# Fitting a minibinder to a fatty acid-binding protein-like target

How can one small protein satisfy a site where oily side chains lie among charged ones? Nonpolar surfaces need a close fit, while polar groups need partners to replace the water they lose. That is the problem posed by this fatty acid-binding protein-like target from Galleriinae. All structures and outcomes here are computed, not measured, and real binding may differ.

Target sequence: MDQYLGKKYKLKCSENLDEFLKSLGIGFLSRKAAAAVSPVCELTRDEDGTYTYIFSTPIRTLKYVFKLGEEVILERADGAKMKSTFTIEGDDFVQIEVHENGKVSKHVRSFSEDKLVVVSTIEGWDGKAIRTYDRVY

Starting binder, 83 residues: SNPHERMMERLLRIVIRMAEDKVAELKAEGATEEEAGYAMEDLIEEIKELAKENGVTEEEKDLIIEVFIPEFLRLMGKKNVFF

Modelled complex:
Amino acid sequence: MDQYLGKKYKLKCSENLDEFLKSLGIGFLSRKAAAAVSPVCELTRDEDGTYTYIFSTPIRTLKYVFKLGEEVILERADGAKMKSTFTIEGDDFVQIEVHENGKVSKHVRSFSEDKLVVVSTIEGWDGKAIRTYDRVY
Amino acid sequence: SNPHERMMERLLRIVIRMAEDKVAELKAEGATEEEAGYAMEDLIEEIKELAKENGVTEEEKDLIIEVFIPEFLRLMGKKNVFF
Repeated sequence: MDQYLGKKYKLKCSENLDEFLKSLGIGFLSRKAAAAVSPVCELTRDEDGTYTYIFSTPIRTLKYVFKLGEEVILERADGAKMKSTFTIEGDDFVQIEVHENGKVSKHVRSFSEDKLVVVSTIEGWDGKAIRTYDRVY
Repeated sequence: SNPHERMMERLLRIVIRMAEDKVAELKAEGATEEEAGYAMEDLIEEIKELAKENGVTEEEKDLIIEVFIPEFLRLMGKKNVFF
């Protein structure tokens, strides 16, 4: 994982994201807005072991700040609160989210030199969403 | 500012006005969230064509869309979304 810290990846395509967000309870207008956005993602770590996962567009930035294995309350981009626990397994960056409605979702973010692939699942839906990001050099 | 910067400033003003005018129309009609979503999607396609006609870069197109979307959502009373 350390070799990918500070590298930036821009969203290029998505599969089944609308159904994932619908299962999460996101409204139609907000899902259409999400489909039109191509954020840049980056994972960093500071000297004390605190990680920051950064989503950015030209004018907006969202940051998740956490320590591995420690539950943290985060605010989603839509303002809803969720509990998250983050772990790292090789080059996979895993997030477990517990939402206000009690549903649990999971994101497996697989880093490589040229791509970031994010596979998202949620309780009550038998599919998976796949977001593919290309490295920004 | 140079002509390219003036063009970009004009495009940004246009897309903000597009959001304002469309949302006012949707509210006056009592539009549903679904109707608003389709209207926003149609405007995004128009914005892409406008960007193409003005020869902007891919990054400049992303900026224009990123100014439009949060403004449209704000006017509709929705929070911004990243996913």

Each step changes the incumbent, the best binder so far.

## Step 1: p.Phe72Lys

Problem: Binder Phe72, in helix 3, rests against target Leu29. Would a lysine variant be preferred?

Solution: No, the incumbent is predicted to bind far better. The variant finds no reliable placement, perhaps because a charged side chain makes a poor cover for leucine.

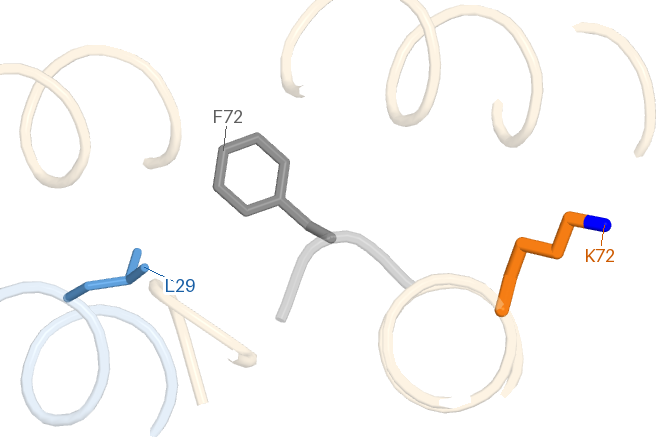
p.Phe72Lys is overlaid on the incumbent's pose by target Leu29, with the old side chain gray, the new orange and the target blue. Each close-up shows one of several predicted models, with close polar atoms joined by dashes; the text follows the consensus of the predictions, so the two can differ.

## Step 2: p.Leu63Gly, p.Glu66Gly, p.Pro70Ser, p.Phe72Asn

Problem: In binder helix 3, Leu63 touches target Pro58, Glu66 touches Thr57 and Pro58, Pro70 meets Arg60, and Phe72 meets Leu29. Do these changes strengthen, weaken or preserve binding?

Solution: They weaken it, by this prediction. Ser70 reaches target Ile59, but the glycines and asparagine only graze the target. Lost packing is a plausible cause, though no single change can be blamed.

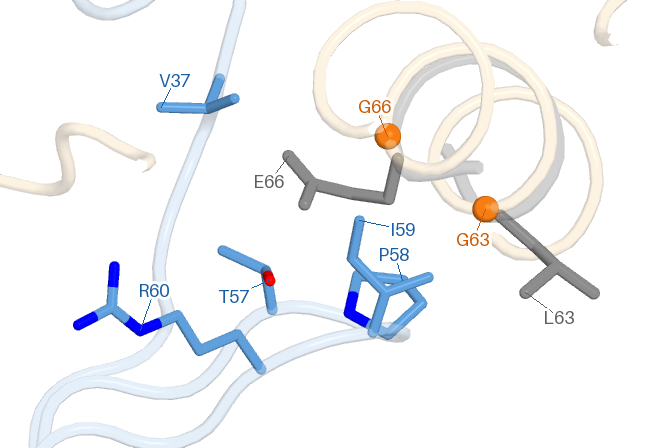
p.Glu66Gly and p.Leu63Gly appear near target Thr57, Pro58 and Ile59.

## Step 3: p.Phe83Arg

Problem: The backbone of Phe83, ending the binder's tail, hydrogen-bonds to target Arg131. With arginine here, is binding up, down or flat?

Solution: Sharply down in the model, with no dependable pose. Another positive charge beside target Arg131 may be repelled.

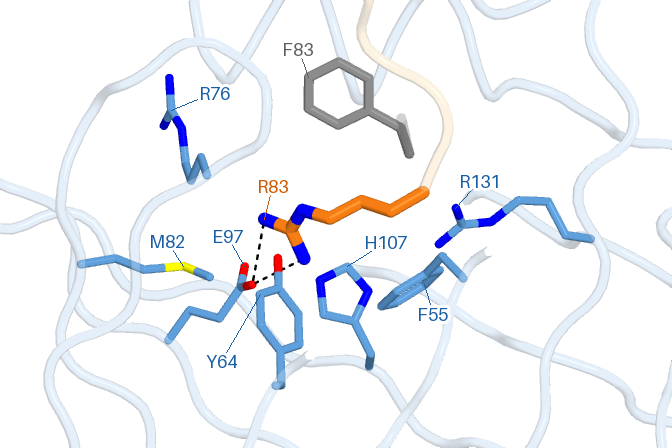
p.Phe83Arg is shown with target Phe55, Arg76 and Arg131.

## Step 4: p.Ala36Ile

Problem: Binder Ala36, in helix 2, just brushes target Leu29. Would isoleucine be preferred?

Solution: No, predicted binding is much weaker. Ile36 packs against Leu29, but binder Phe72 and Met76 lose that residue, and Leu73 loses target Ala33. The added bulk seems to push helix 3 away.

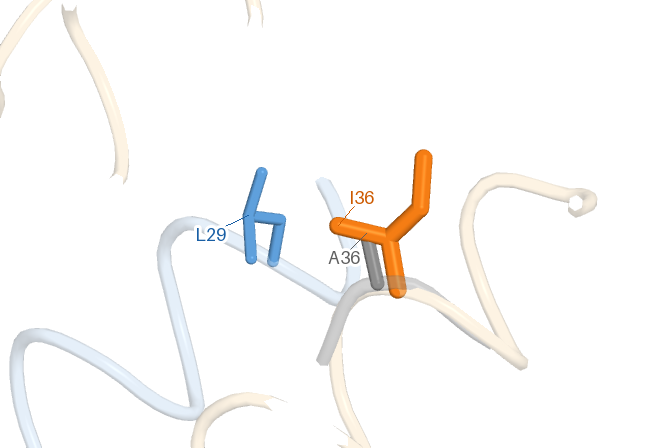
p.Ala36Ile is drawn beside target Leu29.

## Step 5: p.Ile44Leu

Problem: Binder Ile44, in helix 2, grazes target Ala36. What is the best estimate for leucine?

Solution: Predicted binding is roughly preserved, and the incumbent stays. Leucine makes the same faint contact, so branching probably matters little here.

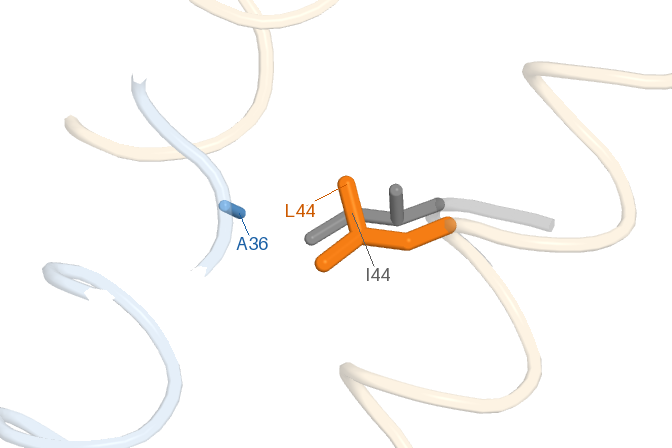
p.Ile44Leu is drawn beside target Ala36.

## Step 6: p.Val81Trp

Problem: Val81, in the binder's tail, leans on target Ala33. Does tryptophan send binding up, down or nowhere?

Solution: Down, as modelled. Trp81 instead lies against target Arg60 and hydrogen-bonds to it through the backbone. The large ring may force the tail into a poorer arrangement.

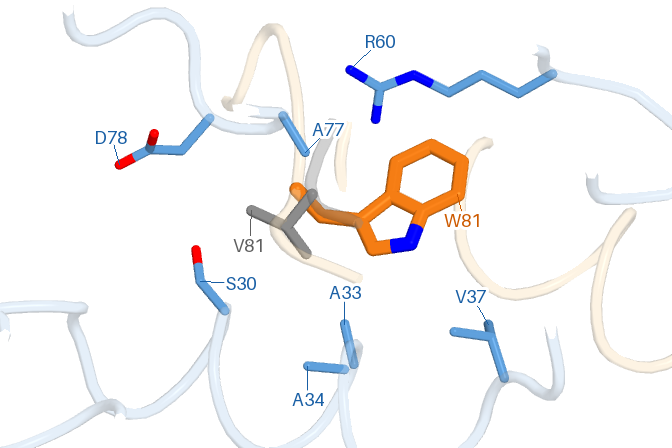
p.Val81Trp appears among target Ala33, Arg60 and Asp78.

## Step 7: p.Asn80Leu

Problem: The binder's neighboring Asn80 touches target Arg60. Would leucine be preferred?

Solution: Yes, it is predicted to bind better and becomes the incumbent. Leu80 settles on target Ala33 and Val37, nonpolar partners that likely suit it. Binder Val81 gains target Ile26, and the Lys79 backbone bonds to target Ser30.

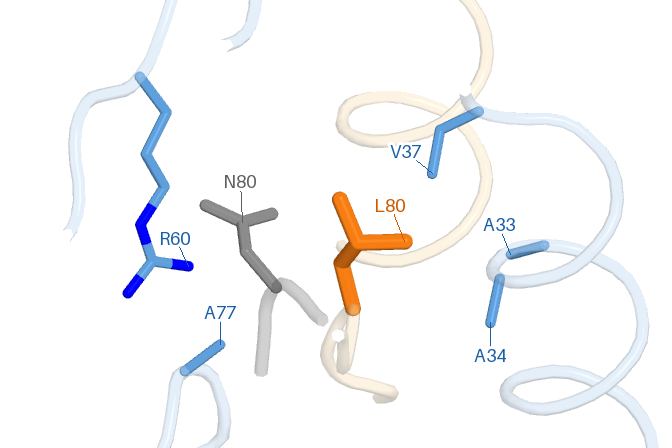
p.Asn80Leu is shown with target Ala33, Val37 and Arg60.

## Step 8: p.Phe82Ile

Problem: Phe82, in the binder's tail, nestles against target Phe55, Leu62 and Ala77. Does isoleucine strengthen, weaken or preserve binding?

Solution: It weakens it, by this prediction. Ile82 keeps Phe55 and picks up target Pro39, but loses Leu62 and Ala77. In this setting, it may fill the space less well.

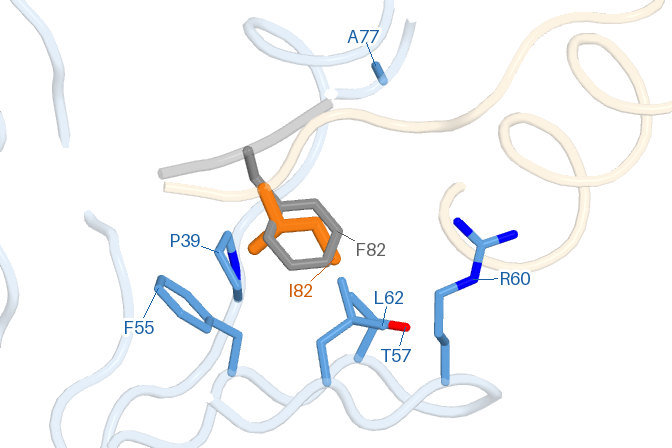
p.Phe82Ile appears among target Pro39, Phe55, Leu62 and Ala77.

## Step 9: p.Glu33Asp

Problem: Binder Glu33, in helix 2, lies along target Gly27, Phe28 and Leu29, hydrogen-bonding to the Leu29 backbone. Up, down or flat with aspartate?

Solution: About flat in the model, so Glu33 stays. Asp33 bonds to the backbone of Phe28 and Leu29, suggesting that either acid can cap this target helix.

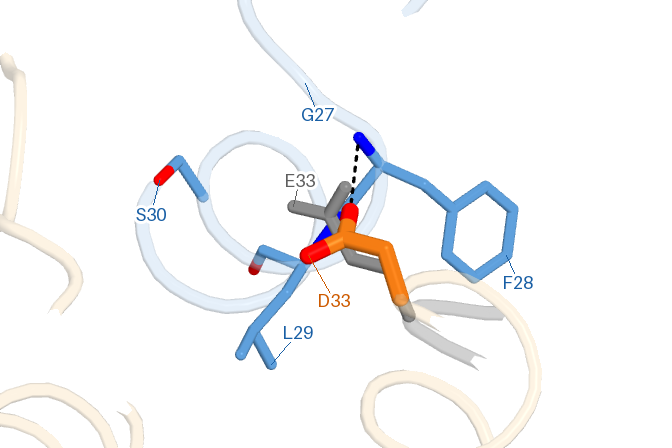
p.Glu33Asp is drawn with target Gly27, Phe28 and Leu29.

## Step 10: p.Glu66Asp

Problem: Binder Glu66 touches target Val37, Thr57 and Pro58 and bonds to the Ser38 backbone. Would aspartate be preferred?

Solution: No, neither is predicted to bind appreciably better, and Glu66 stays. Asp66 hydrogen-bonds to target Thr57 and the Ile59 backbone, apparently an even trade.

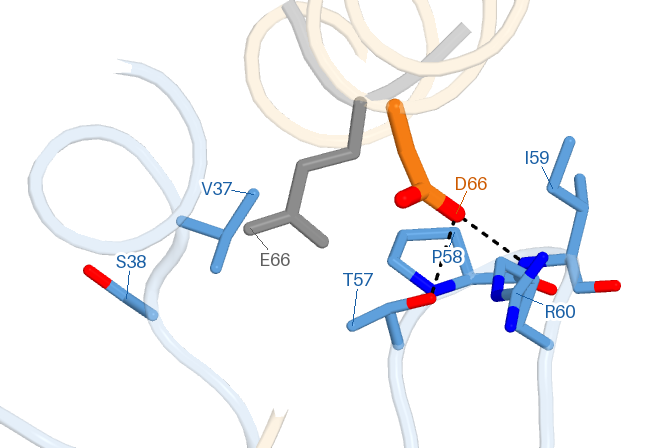
p.Glu66Asp appears near target Ser38, Thr57 and Ile59.

## Step 11: p.Phe72Asn

Problem: Binder Phe72 still covers target Leu29. What is the best estimate for asparagine alone?

Solution: Predicted binding weakens greatly. Asn72 hardly reaches Leu29 and probably leaves it exposed. The contacts do not explain why step 2, which included this change, cost less.

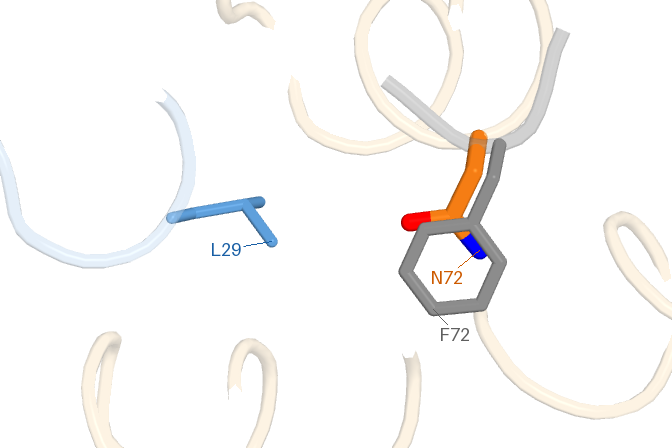
p.Phe72Asn is drawn beside target Leu29.

## Step 12: p.Gly37Val, p.Met40Leu, p.Val81Asn, p.Phe83Asn

Problem: Binder Gly37 skims target Phe28, Leu29 and Lys32, while Met40 covers Leu29, Lys32 and Ala33. Binder Val81 touches target Leu21, Ile26 and Asp78, and Phe83's partners include Leu21, Leu24, His107 and Arg131. Up, down or flat?

Solution: Far down, as modelled. Val37 packs more closely, but binder Glu34 and Tyr38 lose target Phe28, and Leu40 loses Lys32. Both asparagines leave target Leu21, and Asn83 trades Arg131 for bonds to Tyr64 and Ala77. Crowding in helix 2 and a more polar tail could both contribute.

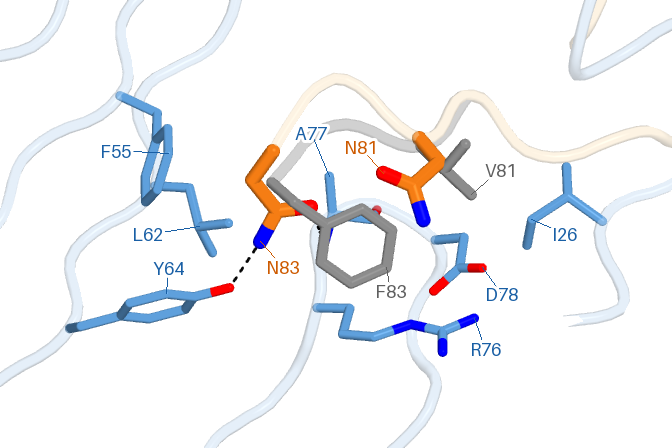
p.Phe83Asn and p.Val81Asn appear with target Ile26, Tyr64, Ala77 and Asp78.

## Step 13: p.Leu73Glu

Problem: Binder Leu73, in helix 3, spans target Leu29 and Ala33. Would glutamate be preferred?

Solution: No, the incumbent is predicted to bind far better. Glu73 keeps only Ala33, and binder Glu33 loses its bond to Leu29. A charge likely fits badly on this oily patch.

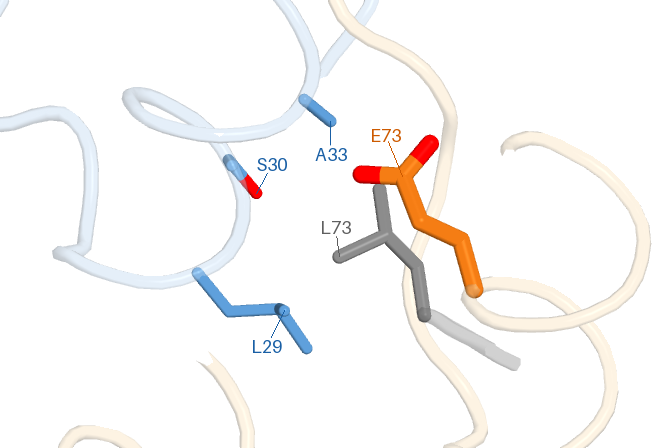
p.Leu73Glu is shown with target Leu29, Ser30 and Ala33.

## Step 14: p.Phe72His

Problem: Binder Phe72 lays its ring on target Leu29. Does histidine strengthen, weaken or preserve binding?

Solution: It weakens it, by this prediction. His72 makes no lasting target contact, and binder Lys78 also leaves Leu29. A smaller, polar ring seems insufficient.

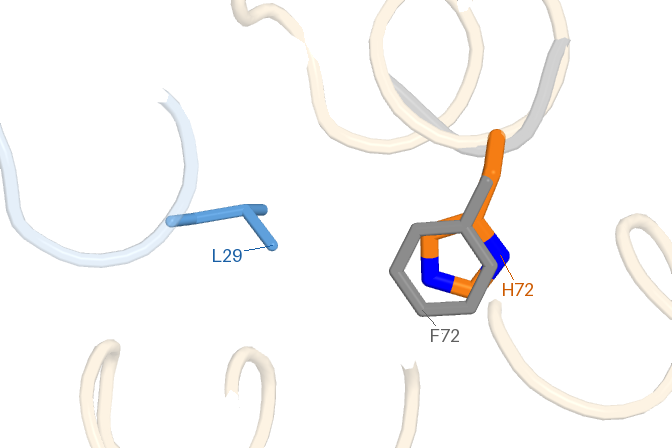
p.Phe72His is drawn beside target Leu29.

## Step 15: p.Pro70Thr

Problem: Binder Pro70, within helix 3, now rests on target Ile59. Up, down or flat with threonine?

Solution: Up in the model, and the change is kept. Thr70 only brushes Ile59, but binder Glu66 exchanges its Ser38 bond for bonds to target Thr57 and the Ile59 backbone. Removing proline may relax the helix and reposition Glu66.

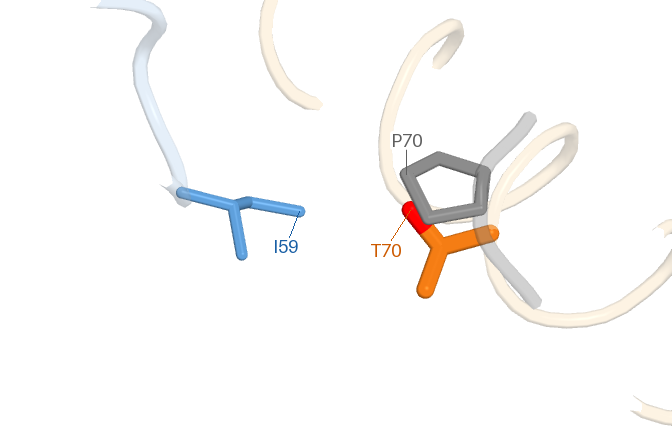
p.Pro70Thr is drawn beside target Ile59.

## Step 16: p.Glu34Arg, p.Met40Trp, p.Glu66Lys, p.Phe83Met

Problem: Binder Glu34 touches target Phe28, Met40 covers Leu29, Lys32 and Ala33, Glu66 bonds to Thr57 and Ile59, and Phe83 meets Leu21, His107 and Arg131. Would this variant be preferred?

Solution: No, predicted binding is far poorer, with no credible pose. Charge reversals near target Lys32 and Arg60 are suspects, as is tryptophan's bulk, but their effects cannot be separated.

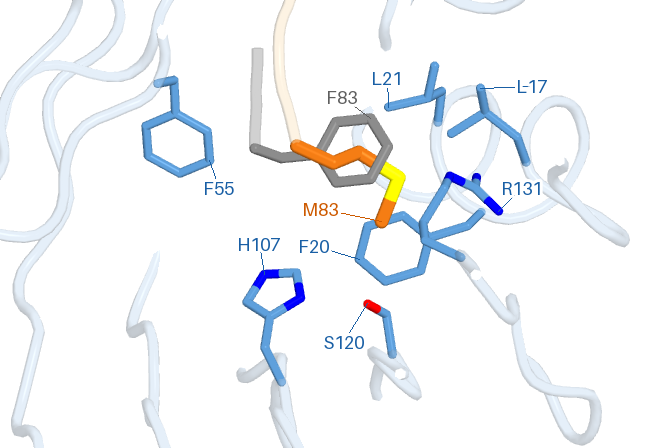
p.Phe83Met appears among target Phe20, Leu21, His107 and Arg131.

## Step 17: p.Glu41His, p.Val67Thr, p.Phe72Leu, p.Phe82Lys

Problem: Binder Glu41 forms a salt bridge with target Lys32, Val67 touches Ile59, and Phe72 covers Leu29. Binder Phe82 meets target Phe55, Thr57, Arg60, Leu62 and Ala77. What is the best estimate for these changes?

Solution: Predicted binding weakens greatly. Leu72 retains Leu29, but His41 gives up the salt bridge, Thr67 scarcely meets Ile59, and Lys82 keeps only Leu62 and Ala77. The lost ion pair and a charge in oily surroundings may share the blame.

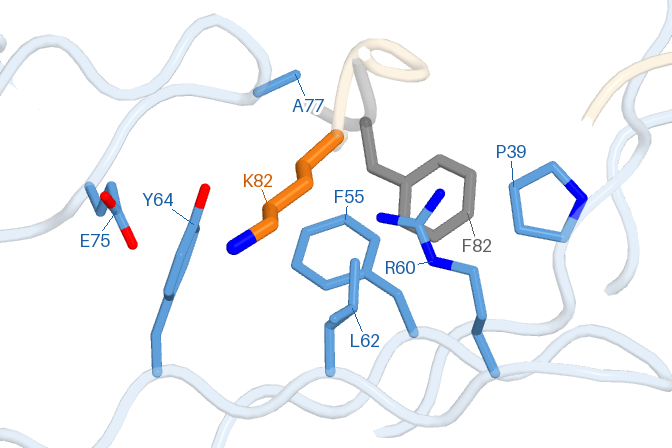
p.Phe82Lys is shown with target Phe55, Arg60, Leu62 and Ala77.

## Step 18: p.Met40Phe, p.Ile65Val, p.Phe82Ile, p.Phe83Ile

Problem: Binder Met40 covers target Leu29, Lys32 and Ala33, and Ile65 grazes Ala36. Binder Phe82 lies between target Phe55, Ala77 and their neighbors, while Phe83 meets Leu21, His107 and Arg131. Up, down or flat?

Solution: Up, as modelled, and all four changes carry forward. Phe40 extends to target Ala36, which Val65 still grazes. Ile82 touches Phe55 and Ala77, and Ile83 packs against Phe20, Leu21 and Arg131, keeping the backbone bond. Target Arg60 gains a salt bridge from binder Glu66 and a hydrogen bond from Thr70. Since p.Phe82Ile alone hurt earlier, its companions or the altered background probably compensate, but no one change earns the credit.

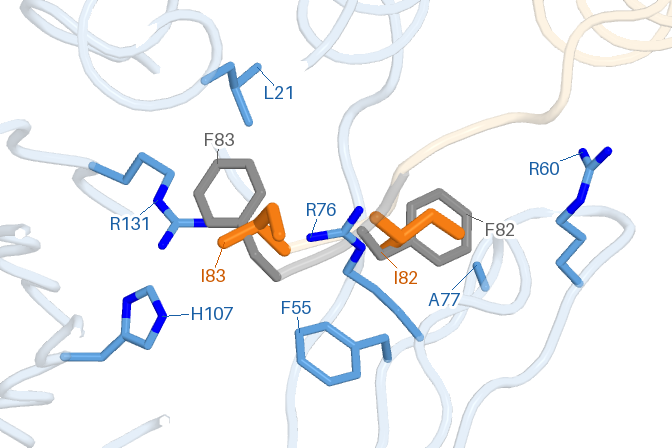
p.Phe83Ile and p.Phe82Ile appear among target Leu21, Phe55, Ala77 and Arg131.

## Step 19: p.Leu73Ala

Problem: Binder Leu73 still spans target Leu29 and Ala33. Would alanine be preferred?

Solution: No, the incumbent is predicted to bind far better. Ala73 holds no stable contact, and binder Glu33 loses its bonds to the target backbone. Together with step 13, this suggests the position needs both size and nonpolar character.

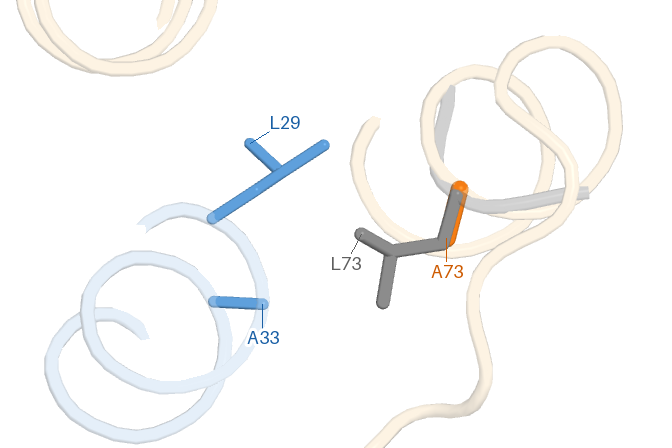
p.Leu73Ala is shown with target Leu29 and Ala33.

## What does this target want?

The best design comes from step 18 and carries p.Met40Phe, p.Ile65Val, p.Pro70Thr, p.Asn80Leu, p.Phe82Ile and p.Phe83Ile. It is predicted to bind far better than the start, with a confidently modelled interface.

Final binder: SNPHERMMERLLRIVIRMAEDKVAELKAEGATEEEAGYAFEDLIEEIKELAKENGVTEEEKDLIVEVFITEFLRLMGKKLVII

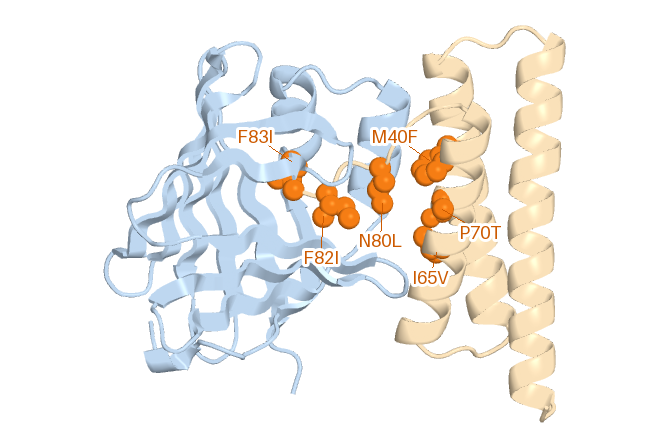
The final complex shows the target in pale blue, the binder in pale orange and the changed side chains as orange spheres.

The predictions favor a close hydrophobic cover over target Leu29 and Ala33, supplied by binder Phe72 and Leu73 along with Phe40 and Met76. They also favor a nonpolar tail: Leu80 on target Ala33 and Val37, Val81 on Ile26, Ile82 on Phe55 and Ala77, and Ile83 on Phe20 and Leu21, with its backbone bonded to Arg131.

Around this core, the favored design uses acids. Binder Glu41, Asp62 and Glu66 pair with target Lys32, Lys10 and Arg60 respectively, and Glu33 bonds to the target backbone. Aspartate serves about equally at binder positions 33 and 66 where tested, and threonine is preferred to proline at 70.

The predictions argue against polar or charged side chains at binder positions 72 and 73, alanine at 73, arginine at 83, and added bulk such as isoleucine at 36 or tryptophan at 81.